# Fitting a minibinder to a phage head-to-tail adaptor

How can a small helical protein grip a surface that mixes oily side chains, charges and exposed backbone? It must cover the nonpolar patches while finding partners for the polar groups it buries. That is the problem at this site on a head-to-tail adaptor from Caudoviricetes, the tailed phages.

The target sequence is: MALELVKVTDLAKLEDGEDAEFFLAAAEAAVRDYCGWHLAPSRTVTERVPLGERGLIVLKTMHLTAVTSVVVNGEELDPEDYDWEACGVITRTRPSWPNSPRPKATVTFTHGYTDCPPNVAMVVLELASLAKEMPASPAKDVYAGPFRMSLANQLGNSLNPDQKSRLANYRVTEFGFGVF

The starting binder, with two helices and 63 residues, is: MSNIYDDKTIDLFVKFRKKVYKHAAEMVQVVKELKDPEERRKLARLYAKVAKEAEEEFERELQ

Predicted starting complex, target first:
């Protein structure tokens, strides 16, 4: 199980916390779910996304560093036909998006911070520490996959207002605009 | 209320998202240099307040 936001050594030594990686992975998932995107490290992905009105594409990222391609109806758009912003939006420079009755774009892009921001990492560590202290001991040997998702949901619901405030600027904004 | 976004609304959304991005980028820069968790916490709360105010401004401009 690979950790991408923190390292096991970032968590204080836990003599009874022999599955520190498991708790940290659930906390990372919870923070990613709350923020709505990957966060770190930087990676290139291909996703199908809604093609919004006026050709607006809103990617699930707050730190976009490259757009490799935009494909609509099987045709790769000329890079001159769109602009993109680091905040994760792609806009048309020409009004010819097209032809699709339910328009979607397949976008290949690079995003994420090189290293997890320290204040995000601190929230991950706080949630993992909380998971260790939870009274219901998980049956960690039985259901790694489904149980990890249940723990991540519990940790996400345990975010307090201070933690949410510290994460606020890393969240993908859905205000006024849903997924296009 | 329409499900169709006009040019003004799209431009405002992009402007708002750029503003939130700028705050996050500034905070990432500064937080890397802070070592005291209490100072990091205070800074994060300040930026959260600024982000909320920008969001409220966006809502008002949509009216």
């Amino acid at each position: 199980m690979a950790l991408e936001l923190v390292k096991v050594t970032d968590l204080a030594k836990l003599e009874d916390g022999e599955d520190a990686e498991f708790f940290l992975a659930a906390a990372e998932a919870a923070v990613r779910d709350y923020c709505g995107w990957h966060l770190a490290p930087s990676r290139t992905v291909t996703e199908r996304v809604p093609l919004g009105e006026r050709g607006l594409i809103v990617l699930k990222t707050m730190h976009l560093t490259a757009v490799t391609s935009v494909v609509v109806n099987g045709e790769e758009l000329d890079p001159e036909d769109y602009d993109w912003e680091a905040c994760g939006v792609i806009t048309r420079t020409r009004p010819s998006w097209p032809n699709s009755p339910r328009p979607k774009a397949t976008v290949t892009f690079t995003h994420g911070y090189t290293d997890c921001p320290p204040n995000v990492a601190m929230v991950v560590l706080e949630l993992a520490s909380l998971a260790k202290e939870m009274p219901a001991s998980p049956a960690k040997d039985v259901y790694a996959g489904p149980f990890r998702m249940s723990l991540a949901n519990q940790l996400g619901n345990s975010l307090n207002p201070d933690q949410k405030s510290r994460l606020a600027n890393y969240r993908v904004t859905e205000f006024g605009f849903g997924v296009f | 209320m329409s499900n169709i976004y006009d040019d003004k609304t799209i431009d405002l959304f992009v402007k708002f998202r750029k503003k939130v991005y700028k705050h996050a980028a500034e905070m990432v820069q500064v937080v890397k240099e802070l070592k005291d968790p209490e100072e990091r916490r205070k800074l994060a709360r300040l930026y959260a307040k600024v982000a909320k105010e920008a969001e409220e401004e966006f809502e008002r401009e949509l009216q």

Every structure and binding effect here comes from computation, not from measurement. Each mutant is compared with the parent sequence, meaning the best design so far.

## I4L

Could I4L give the binder a tighter hold on the target?

Result: No, the predicted hold stays similar, and the parent sequence stands. In the binder's N-terminal loop, I4 rests against target E53, whereas leucine meets target F177. Binder F13 also loses touch with target L56. The two side chains match in size and oiliness, and the exchange of partners brings no evident advantage.

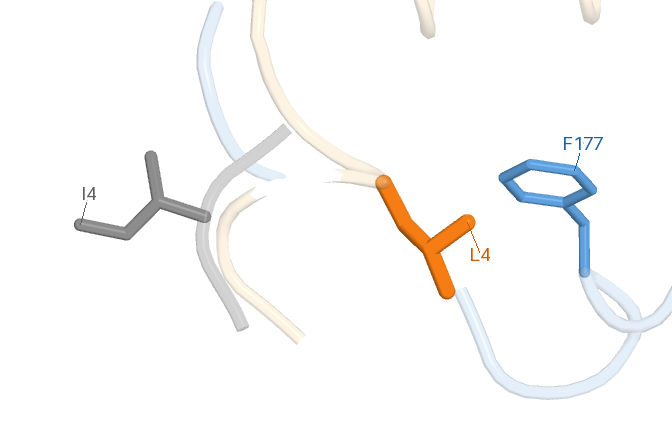
I4L beside target F177, with the old side chain in gray, the new one in orange and target residues in blue. In every panel, a dashed line is a polar contact in that particular model; the description keeps to bonds found in a majority of the models.

## Y21W

What is the likely effect of Y21W?

Result: Likely a large loss in binding, so tyrosine stays. From the binder's first helix, Y21 nestles against target M62, H63, A86 and C87. The mutant cannot be placed reliably on the target, so its contacts are unknown. Tryptophan's double ring may be too bulky for this niche among the loops.

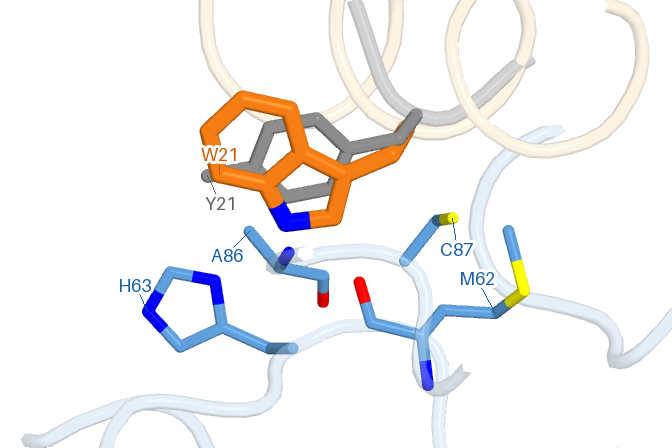
Y21W with target M62, H63, A86 and C87.

## K18W

What happens to affinity when K18W is introduced?

Result: Predicted affinity falls sharply, and the replacement is dropped. K18, in the first helix, lies against target E85 and forms a salt bridge with it. The mutant yields no trustworthy binding arrangement. Tryptophan cannot pair with a negative charge as lysine does, and its bulk may add to the difficulty.

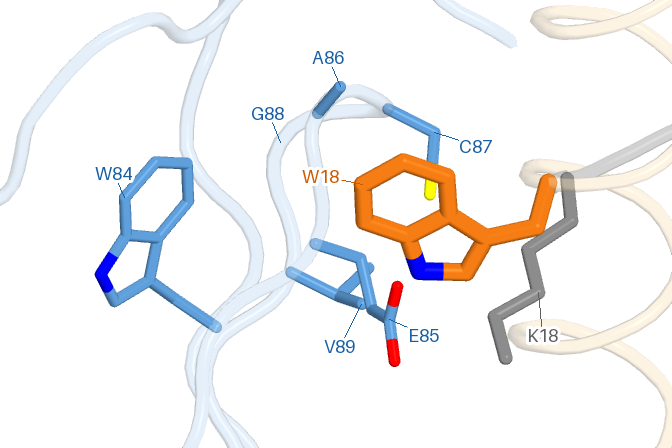
K18W laid onto the earlier design's pose, near target E85, A86, C87 and V89.

## F13Y and H23N

Statement: F13Y and H23N together would impair recognition of the target. True?

Result: Not true; recognition is predicted to improve, and this mutant becomes the parent sequence. Both positions lie in the first helix. F13 touches target L56 and V58. Tyrosine keeps V58, trades L56 for F175 and F180, and hydrogen-bonds to the target backbone at T173, a bond that phenylalanine's ring cannot make.

Position 23 only grazes target N169, as either histidine or asparagine. Elsewhere, binder R41 gains a salt bridge to target E126. The tyrosine hydroxyl is a tempting explanation, but neither replacement is tested alone.

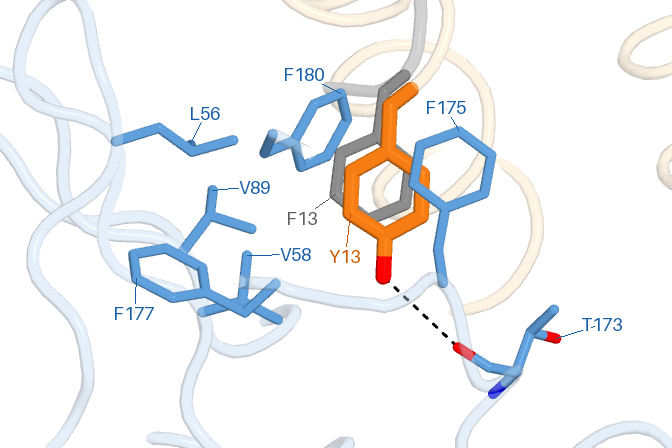
F13Y with target L56, V58, T173, F175 and F180.

## I10M

Could I10M tighten the binder's hold?

Result: Yes, a tighter hold is predicted, and M10 joins the parent sequence. Early in the first helix, I10 leans on target R54. Methionine instead reaches target L56 and F180, suggesting that its longer, flexible chain finds better nonpolar company. New contacts also link binder T9 to target F177 and binder V14 to target L56, while binder N23 hydrogen-bonds to target N169.

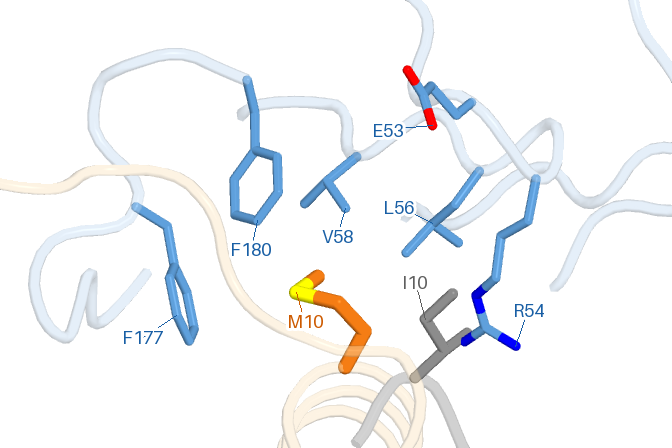
I10M with target R54, L56 and F180.

## M10R

What is M10R likely to do?

Result: Likely a severe loss in binding, so methionine is retained. No dependable model of the complex emerges. Arginine would put a positive charge where M10 meets target L56 and F180, and close to target R54. Length alone seems insufficient: this position appears to need a nonpolar chain.

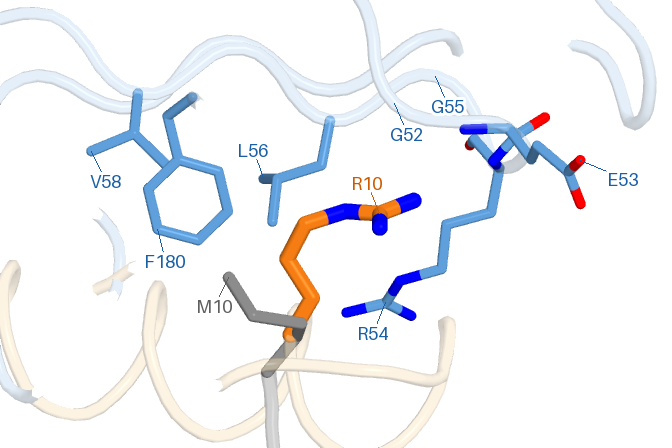
M10R laid onto the earlier design's pose, near target R54, L56 and F180.

## A44S

How does affinity respond to A44S?

Result: Predicted affinity rises, and S44 is carried forward. In the binder's second helix, A44 sits against target R166. Serine keeps that contact and adds a hydrogen bond to target N119, plausibly gaining a polar partner for very little extra volume. The improvement comes even though binder T9 and F16 lose their contacts with target F177 and F175, respectively, and binder N23 loses its bond to target N169.

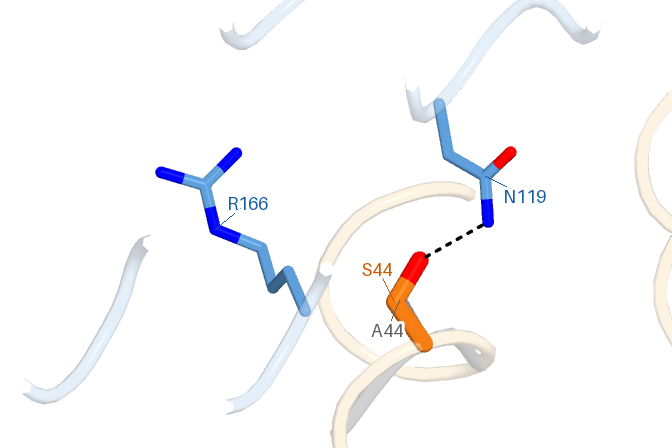
A44S with target N119 and R166.

## Y5M and R17E

Statement: combining Y5M with R17E would impair recognition. True?

Result: True; predicted recognition is badly impaired, and neither replacement is kept. Y5, in the N-terminal loop, touches target F175. R17, in the first helix, lies against target V58, M62 and C87 and hydrogen-bonds to the backbone of L59, T61 and C87.

The mutant's placement is too uncertain to interpret. Arginine donates hydrogen bonds to backbone oxygens, which the shorter, negative glutamate would repel. That makes R17E the likelier cause, though its effect cannot be separated from that of Y5M.

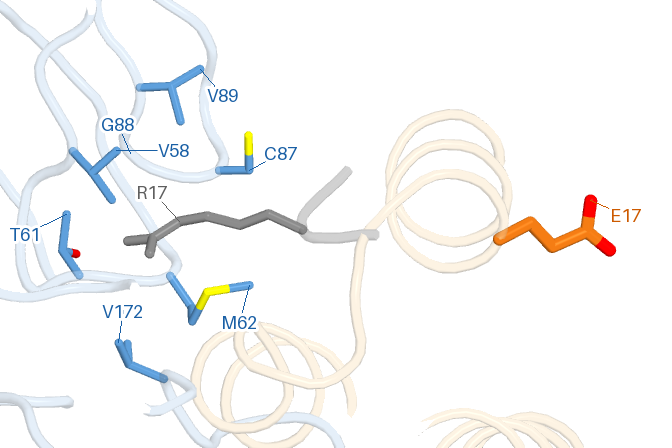
R17E laid onto the earlier design's pose, near target V58, T61, M62 and C87.

## A24L

Could A24L strengthen the grip on the target?

Result: No, the modelled grip is much the same, and alanine remains. A24, in the first helix, touches target N169. Leucine reaches Y170 as well, but binder V28 loses contact with target P117. There seems to be room for a larger side chain, with no net reward for filling it.

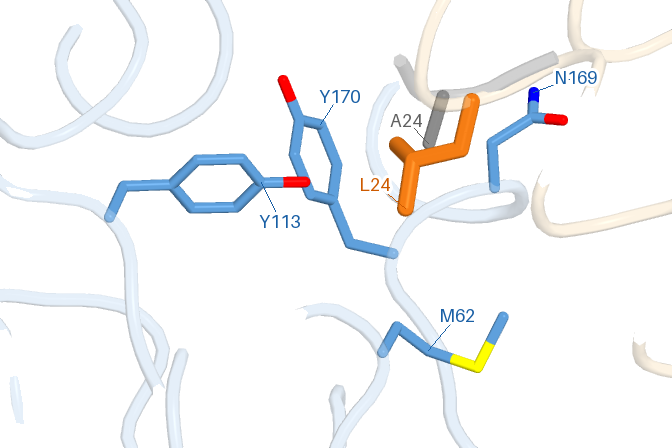
A24L with target N169 and Y170.

## N3I

What is the likely effect of N3I?

Result: Likely a loss in binding, so the parent sequence is unchanged. N3, in the N-terminal loop, merely brushes target E53, and isoleucine finds no lasting partner. Binder N23 even regains its hydrogen bond to target N169. These contacts do not explain the loss.

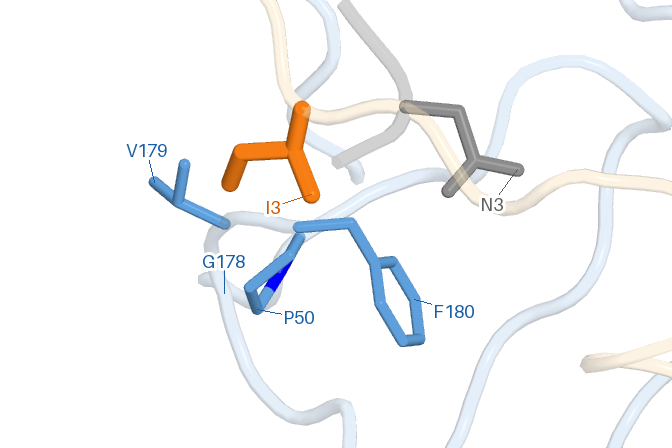
N3I with target P50, G178, V179 and F180.

## I4L in the current parent sequence

What happens to affinity when I4L is introduced into this later background?

Result: Predicted affinity holds steady, and I4 stays. Isoleucine now skims target V179, while leucine skims F175 and G176. Binder F16 recovers its contact with target F175. Such light, shifting contacts suggest that position 4 has no fixed seat on the target.

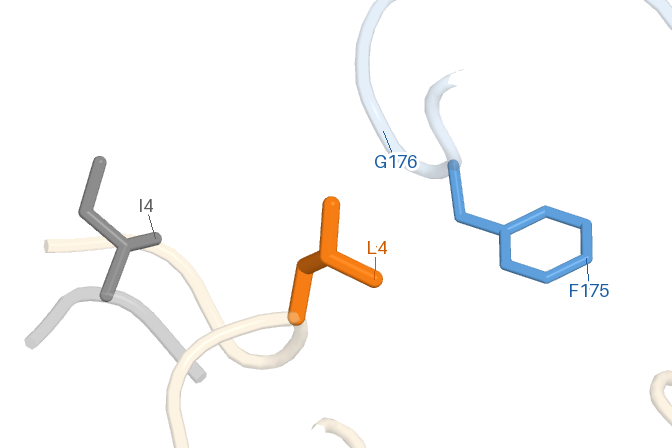
I4L with target F175 and G176, the old binder laid onto the new pose.

## Y21L

Statement: Y21L would weaken recognition of the target. True?

Result: True; recognition is predicted to suffer greatly, so Y21 is kept. Leucine still touches target M62, A86 and C87 but no longer reaches H63. An added contact between binder R45 and target D162 does not compensate. Since both smaller leucine and larger tryptophan fare poorly, the niche appears to suit tyrosine's particular size and flat shape.

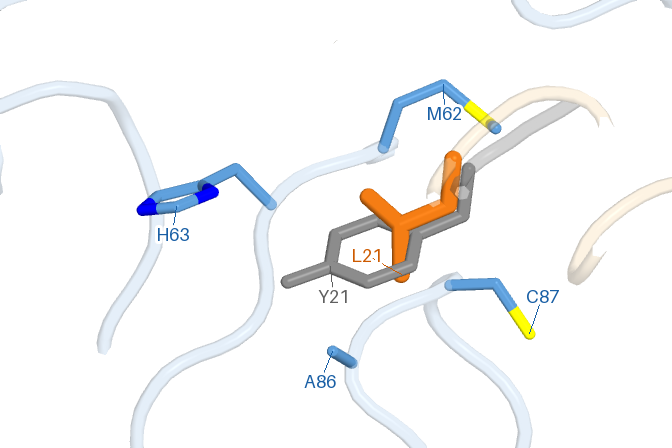
Y21L with target M62, H63, A86 and C87.

## Y5K and D11G

Could Y5K together with D11G give a tighter hold?

Result: No, the predicted hold is far looser, and both are discarded. Loop residue Y5 rests on target F175, whereas lysine only glances off target E53 and R54. D11, in the first helix, forms a salt bridge with target R54; glycine makes no sustained contact and tends to destabilize helices.

Binder V14 also loses target L56. Binder F58 and L62 gain target F180, and binder N23 bonds to target N169, without rescuing the mutant. Either replacement, or both, could be responsible.

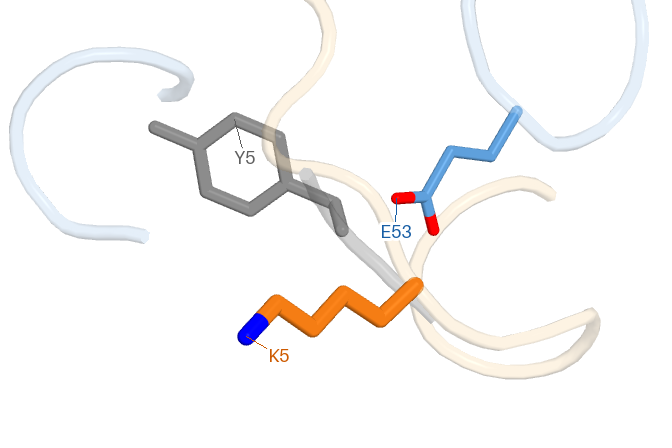
Y5K with target E53, the old binder laid onto the new pose.

## S44N

What is S44N likely to do to binding?

Result: Likely a large loss, so serine stays. Asparagine gives up serine's hydrogen bond to target N119, though it still touches N119 and R166. It gains hydrogen bonds to target N169 and the R166 backbone, and binder A48 also bonds to N169.

However, binder V28 loses target P117, binder V31 loses target P118 and N119, and binder D7 comes near the like-charged target E53. The larger side chain may push the binder out of register. Extra hydrogen bonds need not mean a better interface.

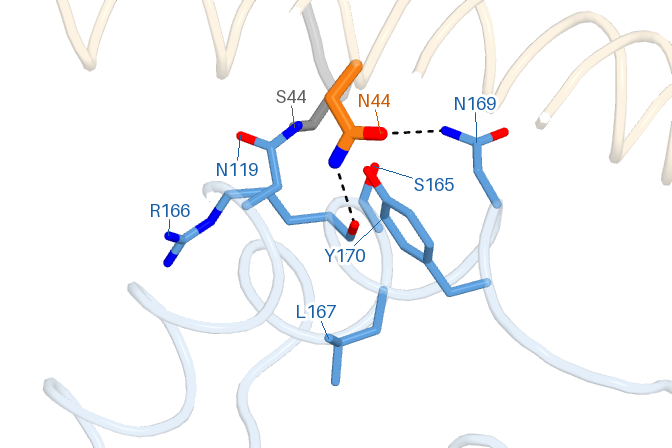
S44N with target N119, R166 and N169.

## A51E

What happens to affinity with A51E?

Result: Predicted affinity rises, and this mutant becomes the parent sequence. A51, in the second helix, touches target A168, and glutamate extends the contact to N169. Binder N23 now lies against target N169 and hydrogen-bonds to it, while binder F16 regains target F175. No salt bridge appears for E51, so the gain may reflect its reach more than its charge.

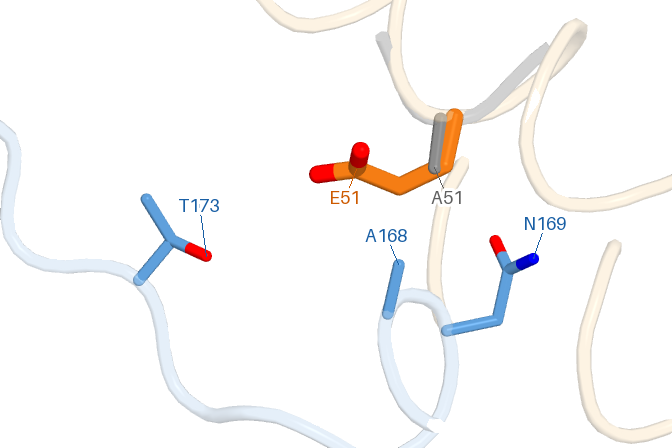
A51E with target A168, N169 and T173.

## A48V

Statement: A48V would impair recognition. True?

Result: True; a steep decline in recognition is predicted, and alanine is retained. A48, in the second helix, sits against target S165. With valine, no convincing bound arrangement is found. Its branched side chain may not fit where the binder and target helices approach closely, and it favors helices less than alanine does.

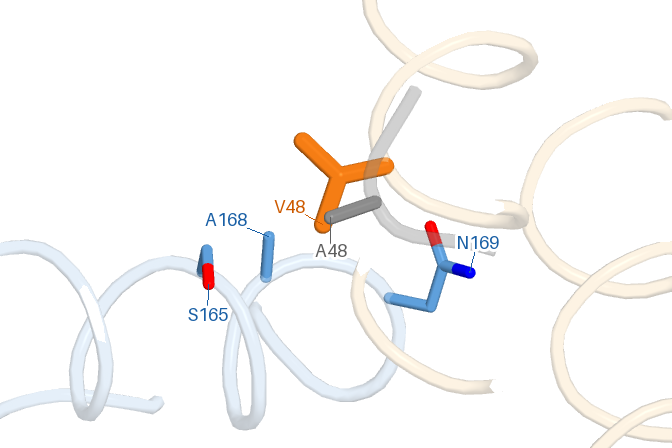
A48V with target S165, A168 and N169.

## The resulting design

The best design carries I10M, F13Y, H23N, A44S and A51E. It is predicted to bind far better than the starting binder, and its interface is modelled with confidence.

Its sequence is: MSNIYDDKTMDLYVKFRKKVYKNAAEMVQVVKELKDPEERRKLSRLYAKVEKEAEEEFERELQ

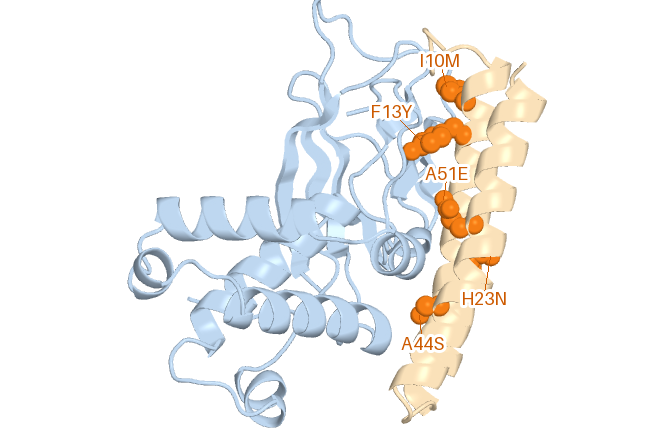
The whole final complex, with the target in pale blue, the binder in pale orange and side chains that differ from the start as orange spheres.

## What does this target want from a binder?

Along the binder's first helix, the predictions favor a flexible nonpolar chain at position 10 near target L56, lysine at 18 opposite target E85, and tyrosine at 21 against target M62, H63, A86 and C87. They also support keeping Y13 and R17, which hydrogen-bond to the target backbone, although each is changed only alongside another residue.

Along the second helix, they favor a small hydroxyl side chain at 44 for target N119, alanine at 48 against target S165, and glutamate's longer reach at 51 toward target A168 and N169.

The predictions disfavor arginine at binder position 10, tryptophan at 18, tryptophan or leucine at 21, asparagine at 44 and valine at 48. They also disfavor N3I and the pairs Y5M with R17E and Y5K with D11G. Leucine at 4 or 24 is tolerated but brings no computed gain.